Side-chain replacements in a minibinder against an HTH arsR-type domain-containing protein

The target was an HTH arsR-type domain-containing protein: MLNHADAIDRIFRALADPTRRGLIERLSAGPAAVGALAEPLDMSLAAVVQHVQVLQEAGLIRTEKVGRVRTCQLAPDAFEPIREWIDARRTPWESRLDALGEVLAERSEPDQE

The starting binder was: SEAARRKRIFYEAFDIIENADEDQLEEARQILAELKEMAKEITDPEEKKQTEEDIAFMEMMLAQAEEAAQ

Modelled complex:
Amino acid sequence: MLNHADAIDRIFRALADPTRRGLIERLSAGPAAVGALAEPLDMSLAAVVQHVQVLQEAGLIRTEKVGRVRTCQLAPDAFEPIREWIDARRTPWESRLDALGEVLAERSEPDQE
Amino acid sequence: SEAARRKRIFYEAFDIIENADEDQLEEARQILAELKEMAKEITDPEEKKQTEEDIAFMEMMLAQAEEAAQ
């Protein structure tokens, strides 16, 4: 069931929502309890819990109990499937543009004196 | 501000209630009762409505946890 194509689909679906992207950005700065994630948001608690669940089911975050509180954090290697997929989409022409840009920059730089 | 302090206390309590184990359910119910008393003191209609909706959500969540413990 959880093959590579399903994982990529779940990640893209999870990230298609601006609230969930904001949650990911917040968790990039460090772990947070669900209540702390909800506090600055203008939405119901039920909606925040659902967003966290979608992120967790996509494998983007994990939770663990720290003391008396469940803490959310980014999962290790969470974005590896989509990073790999994106990298595979680079075209040879993009590589050629990078090489050409390097050559042009070298021509401009030596004449600067 | 007093509203910001209430919101912070409210969300800290939510984190405790959400994470209550089977042997902590009575404590969670007591905390929820205290949140209900705090909500009576809210005078802003929008804040009061939102808080009461969130309390109803926590009530349902706790009831499900209590049912699972039987």

All structures and effects described here came from comparing computed models, and none was measured.

The first candidate combined I16Q and N19V in the binder's first helix with D21Q in the following loop. Ile16 had grazed target Arg68, Asn19 had touched target Lys65, Val69 and Arg70, and Asp21 had formed a salt bridge with that lysine. The takeaway was that predicted binding deteriorated sharply. No reliable pose emerged, possibly owing in part to the lost charge pair.

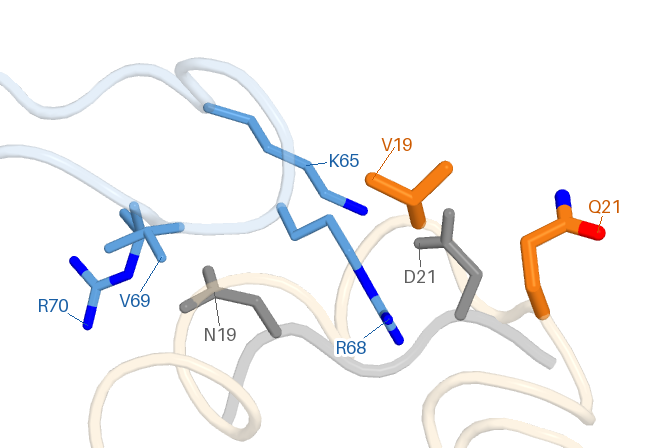
N19V and D21Q overlaid on the parent pose, with old side chains gray, new ones orange, and target Lys65, Arg68, Val69 and Arg70 blue. Throughout, dashed lines are the polar contacts of just the one model drawn; only those that persist from model to model count as bonds in the text.

D54L and F57W altered the third helix, where Asp54 had hydrogen-bonded to the backbone of target Leu45, and Phe57 had rested against target Leu45, Ala46 and Val49. Against this candidate, the parent sequence held a large predicted advantage. The binder's placement became uncertain, perhaps because leucine's side chain could not hydrogen-bond or because tryptophan was too bulky.

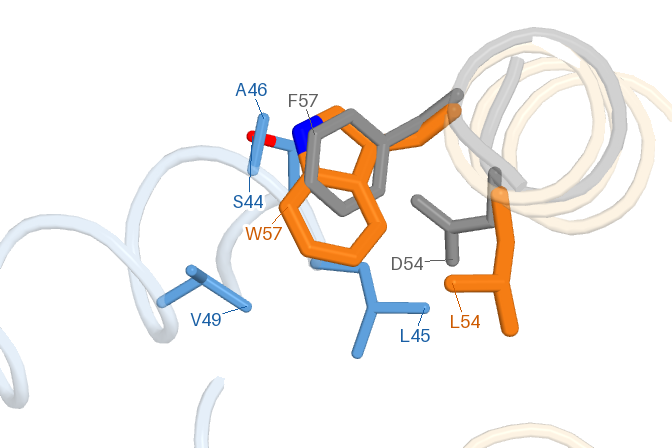
D54L and F57W overlaid on the parent pose near target Leu45, Ala46 and Val49.

Next came Y11F and D54N. Tyr11, in the first helix, had lain against target Gly35, Ala38 and Leu45, whose backbone Asp54 engaged. After these replacements, the binder was predicted to bind more tightly, and both entered the parent sequence. Phe11 kept the ring's contacts and added target Glu39, while Asn54 preserved the hydrogen bond without a charge. Either change could have supplied the gain.

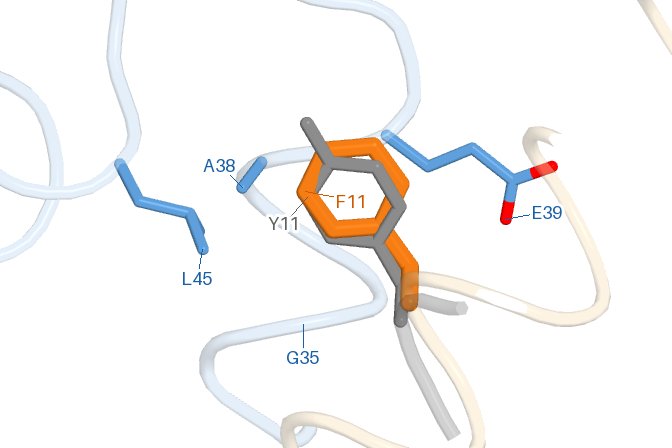
Y11F beside target Gly35, Ala38, Glu39 and Leu45.

D21S replaced the loop aspartate that paired with target Lys65. Following this replacement, modelled binding was greatly reduced. No dependable complex was found, suggesting that a short, neutral serine could not stand in for the carboxylate.

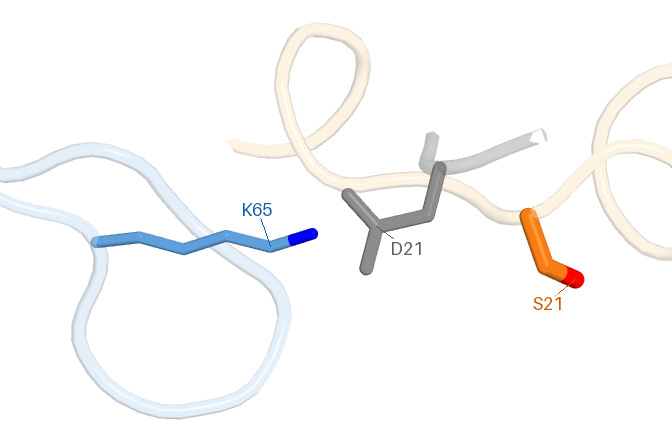
D21S overlaid on the parent pose near target Lys65.

I16Q, E27L and Q50I changed one residue in each binder helix. Ile16 had leaned on target Arg68, Glu27 had formed a salt bridge with it, and Gln50 had brushed target Asp42, Met43 and Ser44. The computed verdict was a severe loss of binding. The pose was unresolved, plausibly because the arginine lost both its nonpolar and its acidic partner.

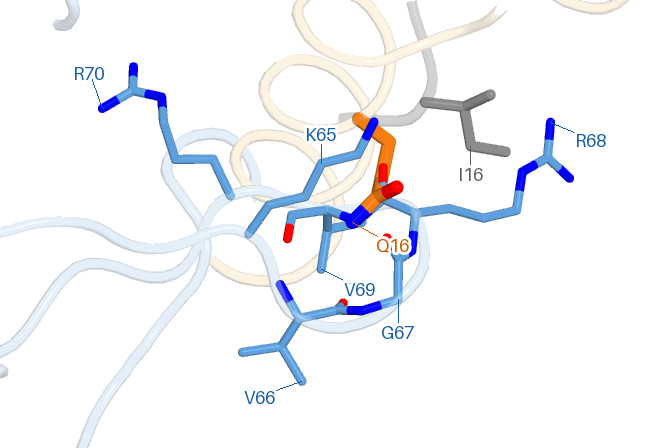
I16Q overlaid on the parent pose near target Lys65 through Arg70.

F11V and I16Y both fell in the first helix, where Phe11 had covered target Gly35, Ala38, Glu39 and Leu45, and Ile16 had met target Arg68. In predicted binding, the comparison strongly favored the parent sequence. The candidate had no trustworthy pose. Valine may have been too small to replace the ring, although tyrosine could also have interfered.

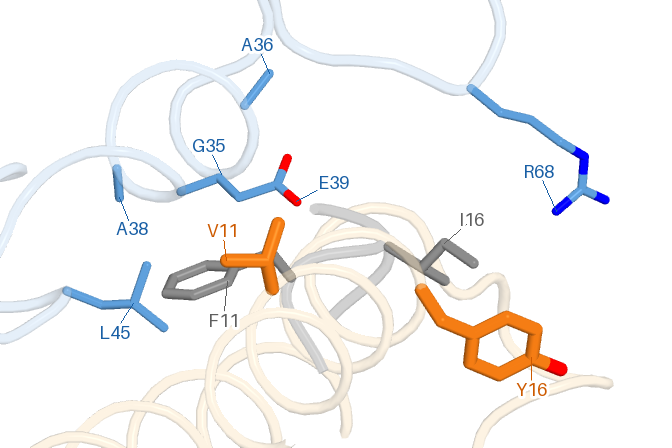
F11V and I16Y with target Gly35, Ala38, Glu39, Leu45 and Arg68.

F11R exchanged the same ring, while D15E lengthened a first-helix residue that had touched target Val69 and hydrogen-bonded to the backbone of target Gly35. With both replacements, the binder was expected to bind far more loosely. Its contacts could not be assigned. A charge on a largely nonpolar patch and a displaced carboxylate were both possible causes.

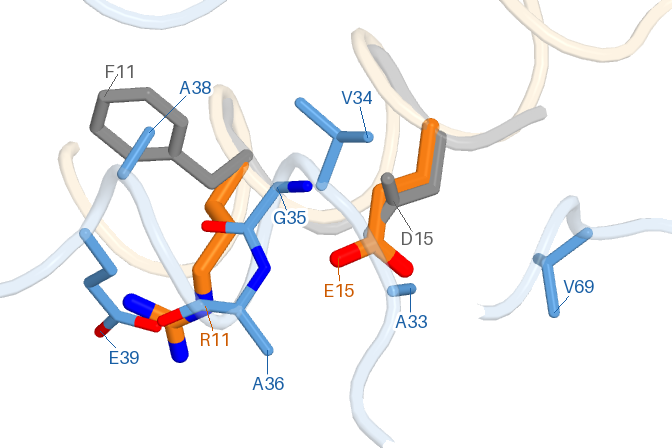
F11R and D15E overlaid on the parent pose near target Gly35, Ala38, Glu39 and Val69.

Another candidate paired N19E with N54I. Asn19 had adjoined target Lys65, Val69 and Arg70, and Asn54 had bonded to the backbone of target Leu45. Following these replacements, computed binding fell steeply, and no clear arrangement remained. Like leucine earlier, isoleucine at binder position 54 offered no side-chain hydrogen bond, though neither was tested alone.

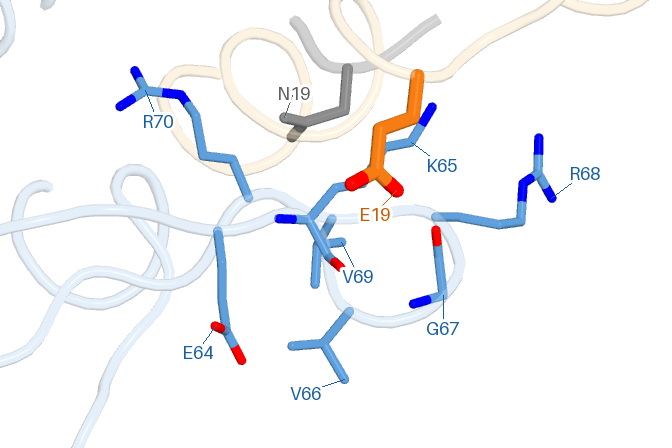
N19E overlaid on the parent pose near target Lys65, Val69 and Arg70.

K7A shortened a first-helix lysine that had lain along target Glu39 and hydrogen-bonded to its backbone. The upshot was much poorer predicted binding. The binder could not be placed reliably, which suggested that lysine's reach and amino group had helped secure this end of the helix.

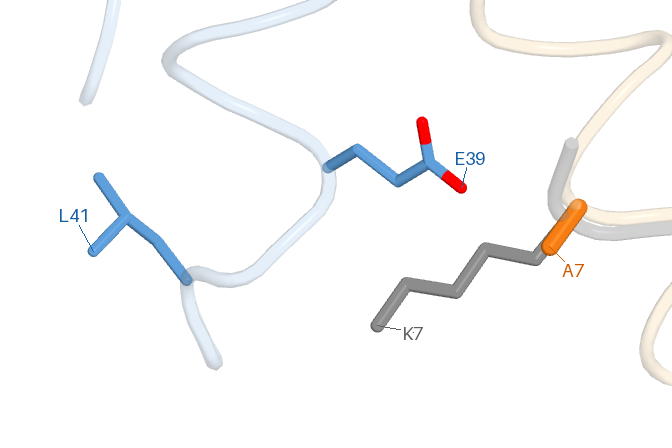
K7A overlaid on the parent pose near target Glu39 and Leu41.

E18L replaced the first-helix glutamate that formed a salt bridge with target Arg70. Between candidate and parent sequence, the modelled advantage went to the parent by a wide margin. No convincing pose resulted, presumably because leucine could not complement the arginine's charge.

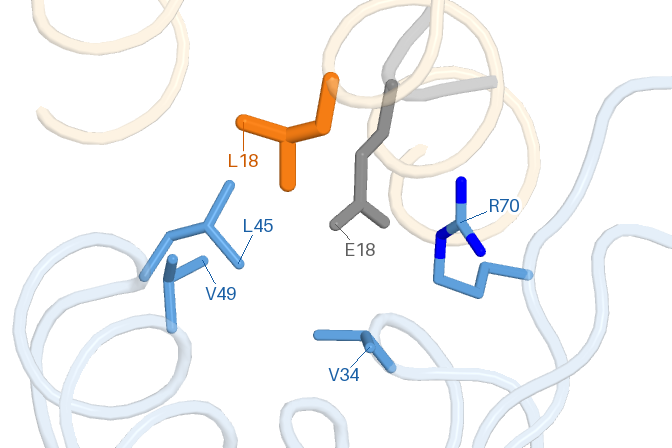
E18L with target Val34, Leu45, Val49 and Arg70.

I16N, N19Q and M58Y arrived together. Ile16 and Asn19 had contacted the target segment from Lys65 to Arg70, and Met58, in the third helix, had pressed against target Leu45. After these replacements, the binder was predicted to hold far more weakly. Its position was indeterminate. Crowding by glutamine or tyrosine was conceivable, but the effects could not be separated.

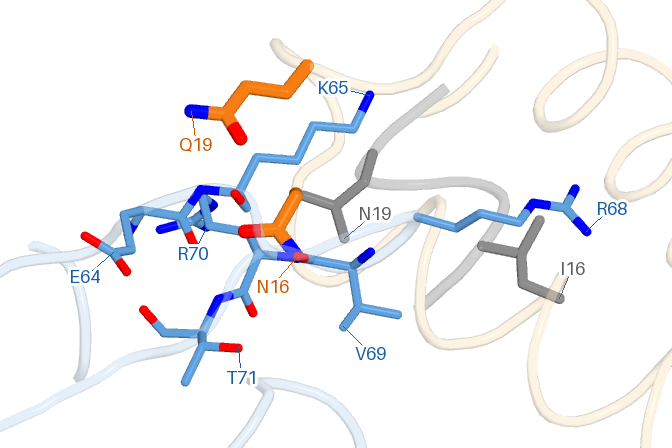
I16N and N19Q overlaid on the parent pose near target Lys65, Arg68, Val69 and Arg70.

N19G removed a side chain at the end of the first helix. Asn19 had rested on target Val69 and Arg70 while its backbone hydrogen-bonded to target Lys65. Following this replacement, predicted binding was enhanced, and Gly19 joined the parent sequence. The backbone bond survived, and binder Arg8, Asp15 and Glu18 gained packing against target Glu39, Gly35 and Arg70, respectively. Glycine may have let the helix settle closer, consistent with the poor showing of candidates carrying valine, glutamate or glutamine here.

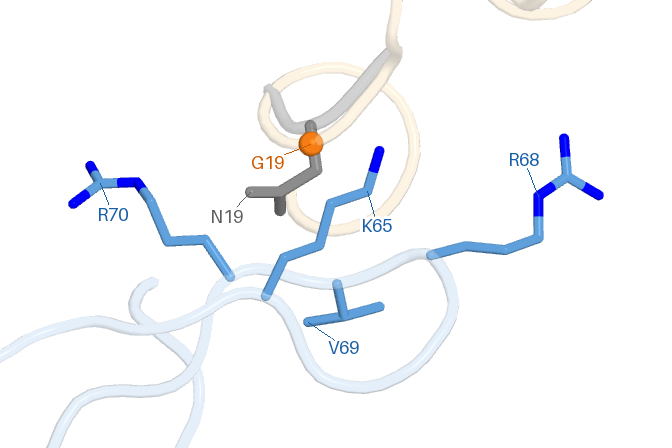
N19G beside target Lys65, Arg68, Val69 and Arg70.

Q24D changed a binder loop residue that had only skimmed target Lys65 and Arg68. The takeaway was that predicted binding held roughly steady, so the parent sequence was retained. Asp24 formed a salt bridge with target Lys65 and binder Ile16 met target Arg68, but binder Arg8 lost its packing against target Glu39. These shifts may have cancelled out.

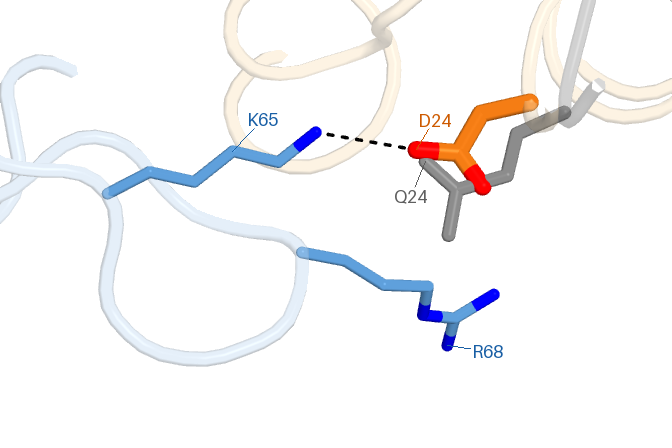
Q24D beside target Lys65 and Arg68.

F10L, E34K and I55V lay in the binder's first, second and third helices, respectively. Phe10 had made glancing contact with target Leu45, and the other two had no consistent target partner. Against the parent sequence, the predicted advantage went to the candidate, and all three replacements were kept. None of the new residues steadily touched the target, so the contacts did not explain the gain.

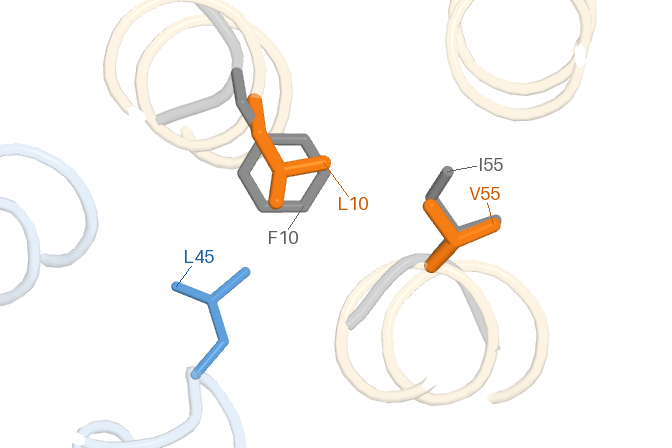
F10L and I55V with target Leu45.

R8Y and D15I altered the first helix. Arg8 had formed a salt bridge with target Glu39, while Asp15 had touched target Ala33 and Val69 and hydrogen-bonded to the backbone of target Gly35 and Ala36. After these replacements, much looser binding was predicted, with no well-defined pose. The loss of either set of polar interactions could have been responsible.

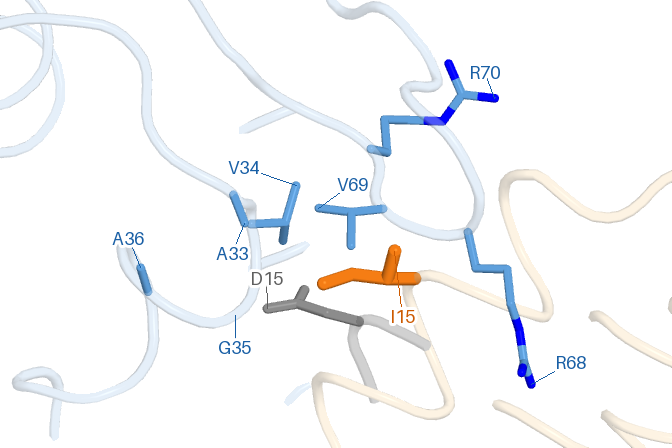
D15I with target Ala33, Gly35, Ala36 and Val69.

R8N, F14Y and E18Y ran along the same helix. Arg8 and Glu18 had paired with target Glu39 and Arg70, and Phe14 had nestled against target Val34 and Leu45. Following these replacements, computed binding was greatly reduced. Both tyrosines kept the packing of their predecessors, but the two salt bridges disappeared, Asn8 scarcely reached target Glu39, and binder Lys7 lost its hydrogen bond to the backbone of target Leu41. Packing alone apparently could not compensate.

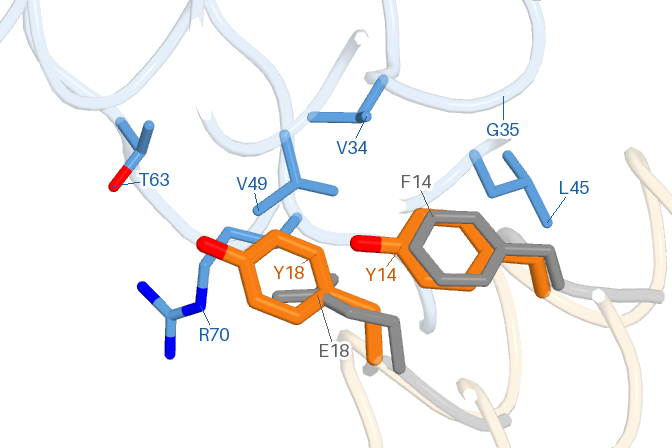
F14Y and E18Y with target Val34, Leu45 and Arg70.

The best design carried F10L, Y11F, N19G, E34K, D54N and I55V. Its interface was modelled with confidence, and it was predicted to bind far better than the starting binder.

Its sequence was: SEAARRKRILFEAFDIIEGADEDQLEEARQILAKLKEMAKEITDPEEKKQTEENVAFMEMMLAQAEEAAQ

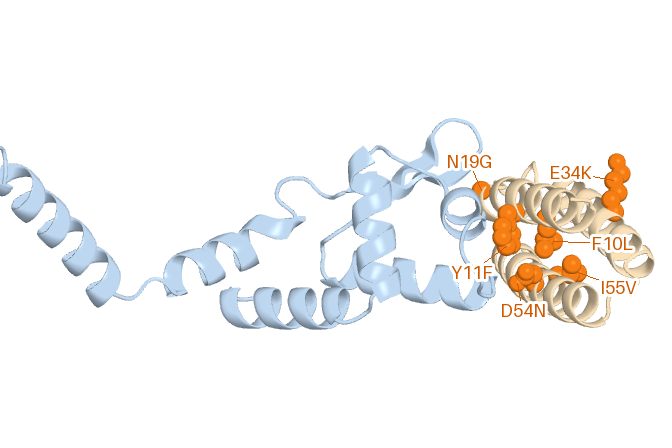
The final complex, with the target pale blue, the binder pale orange and the replaced side chains as orange spheres.

Overall, the predictions favored a nonpolar cluster of binder Phe11, Phe14, Phe57 and Met58 around target Leu45. They also favored complementary charges, with binder Glu18, Asp21 and Glu27 facing target Arg70, Lys65 and Arg68, and binder Arg8 facing target Glu39. Hydrogen bonds to the target backbone came from binder Lys7, Asp15 and Asn54, and glycine was preferred at binder position 19.

The clearest changes to avoid, each isolated by a single replacement, were shortening binder Lys7 and removing the acids at positions 18 and 21. Combined replacements argued more tentatively against losing the ring at position 11, placing larger side chains at 19, or making 15 and 54 nonpolar. A second acid facing target Lys65 brought no predicted benefit.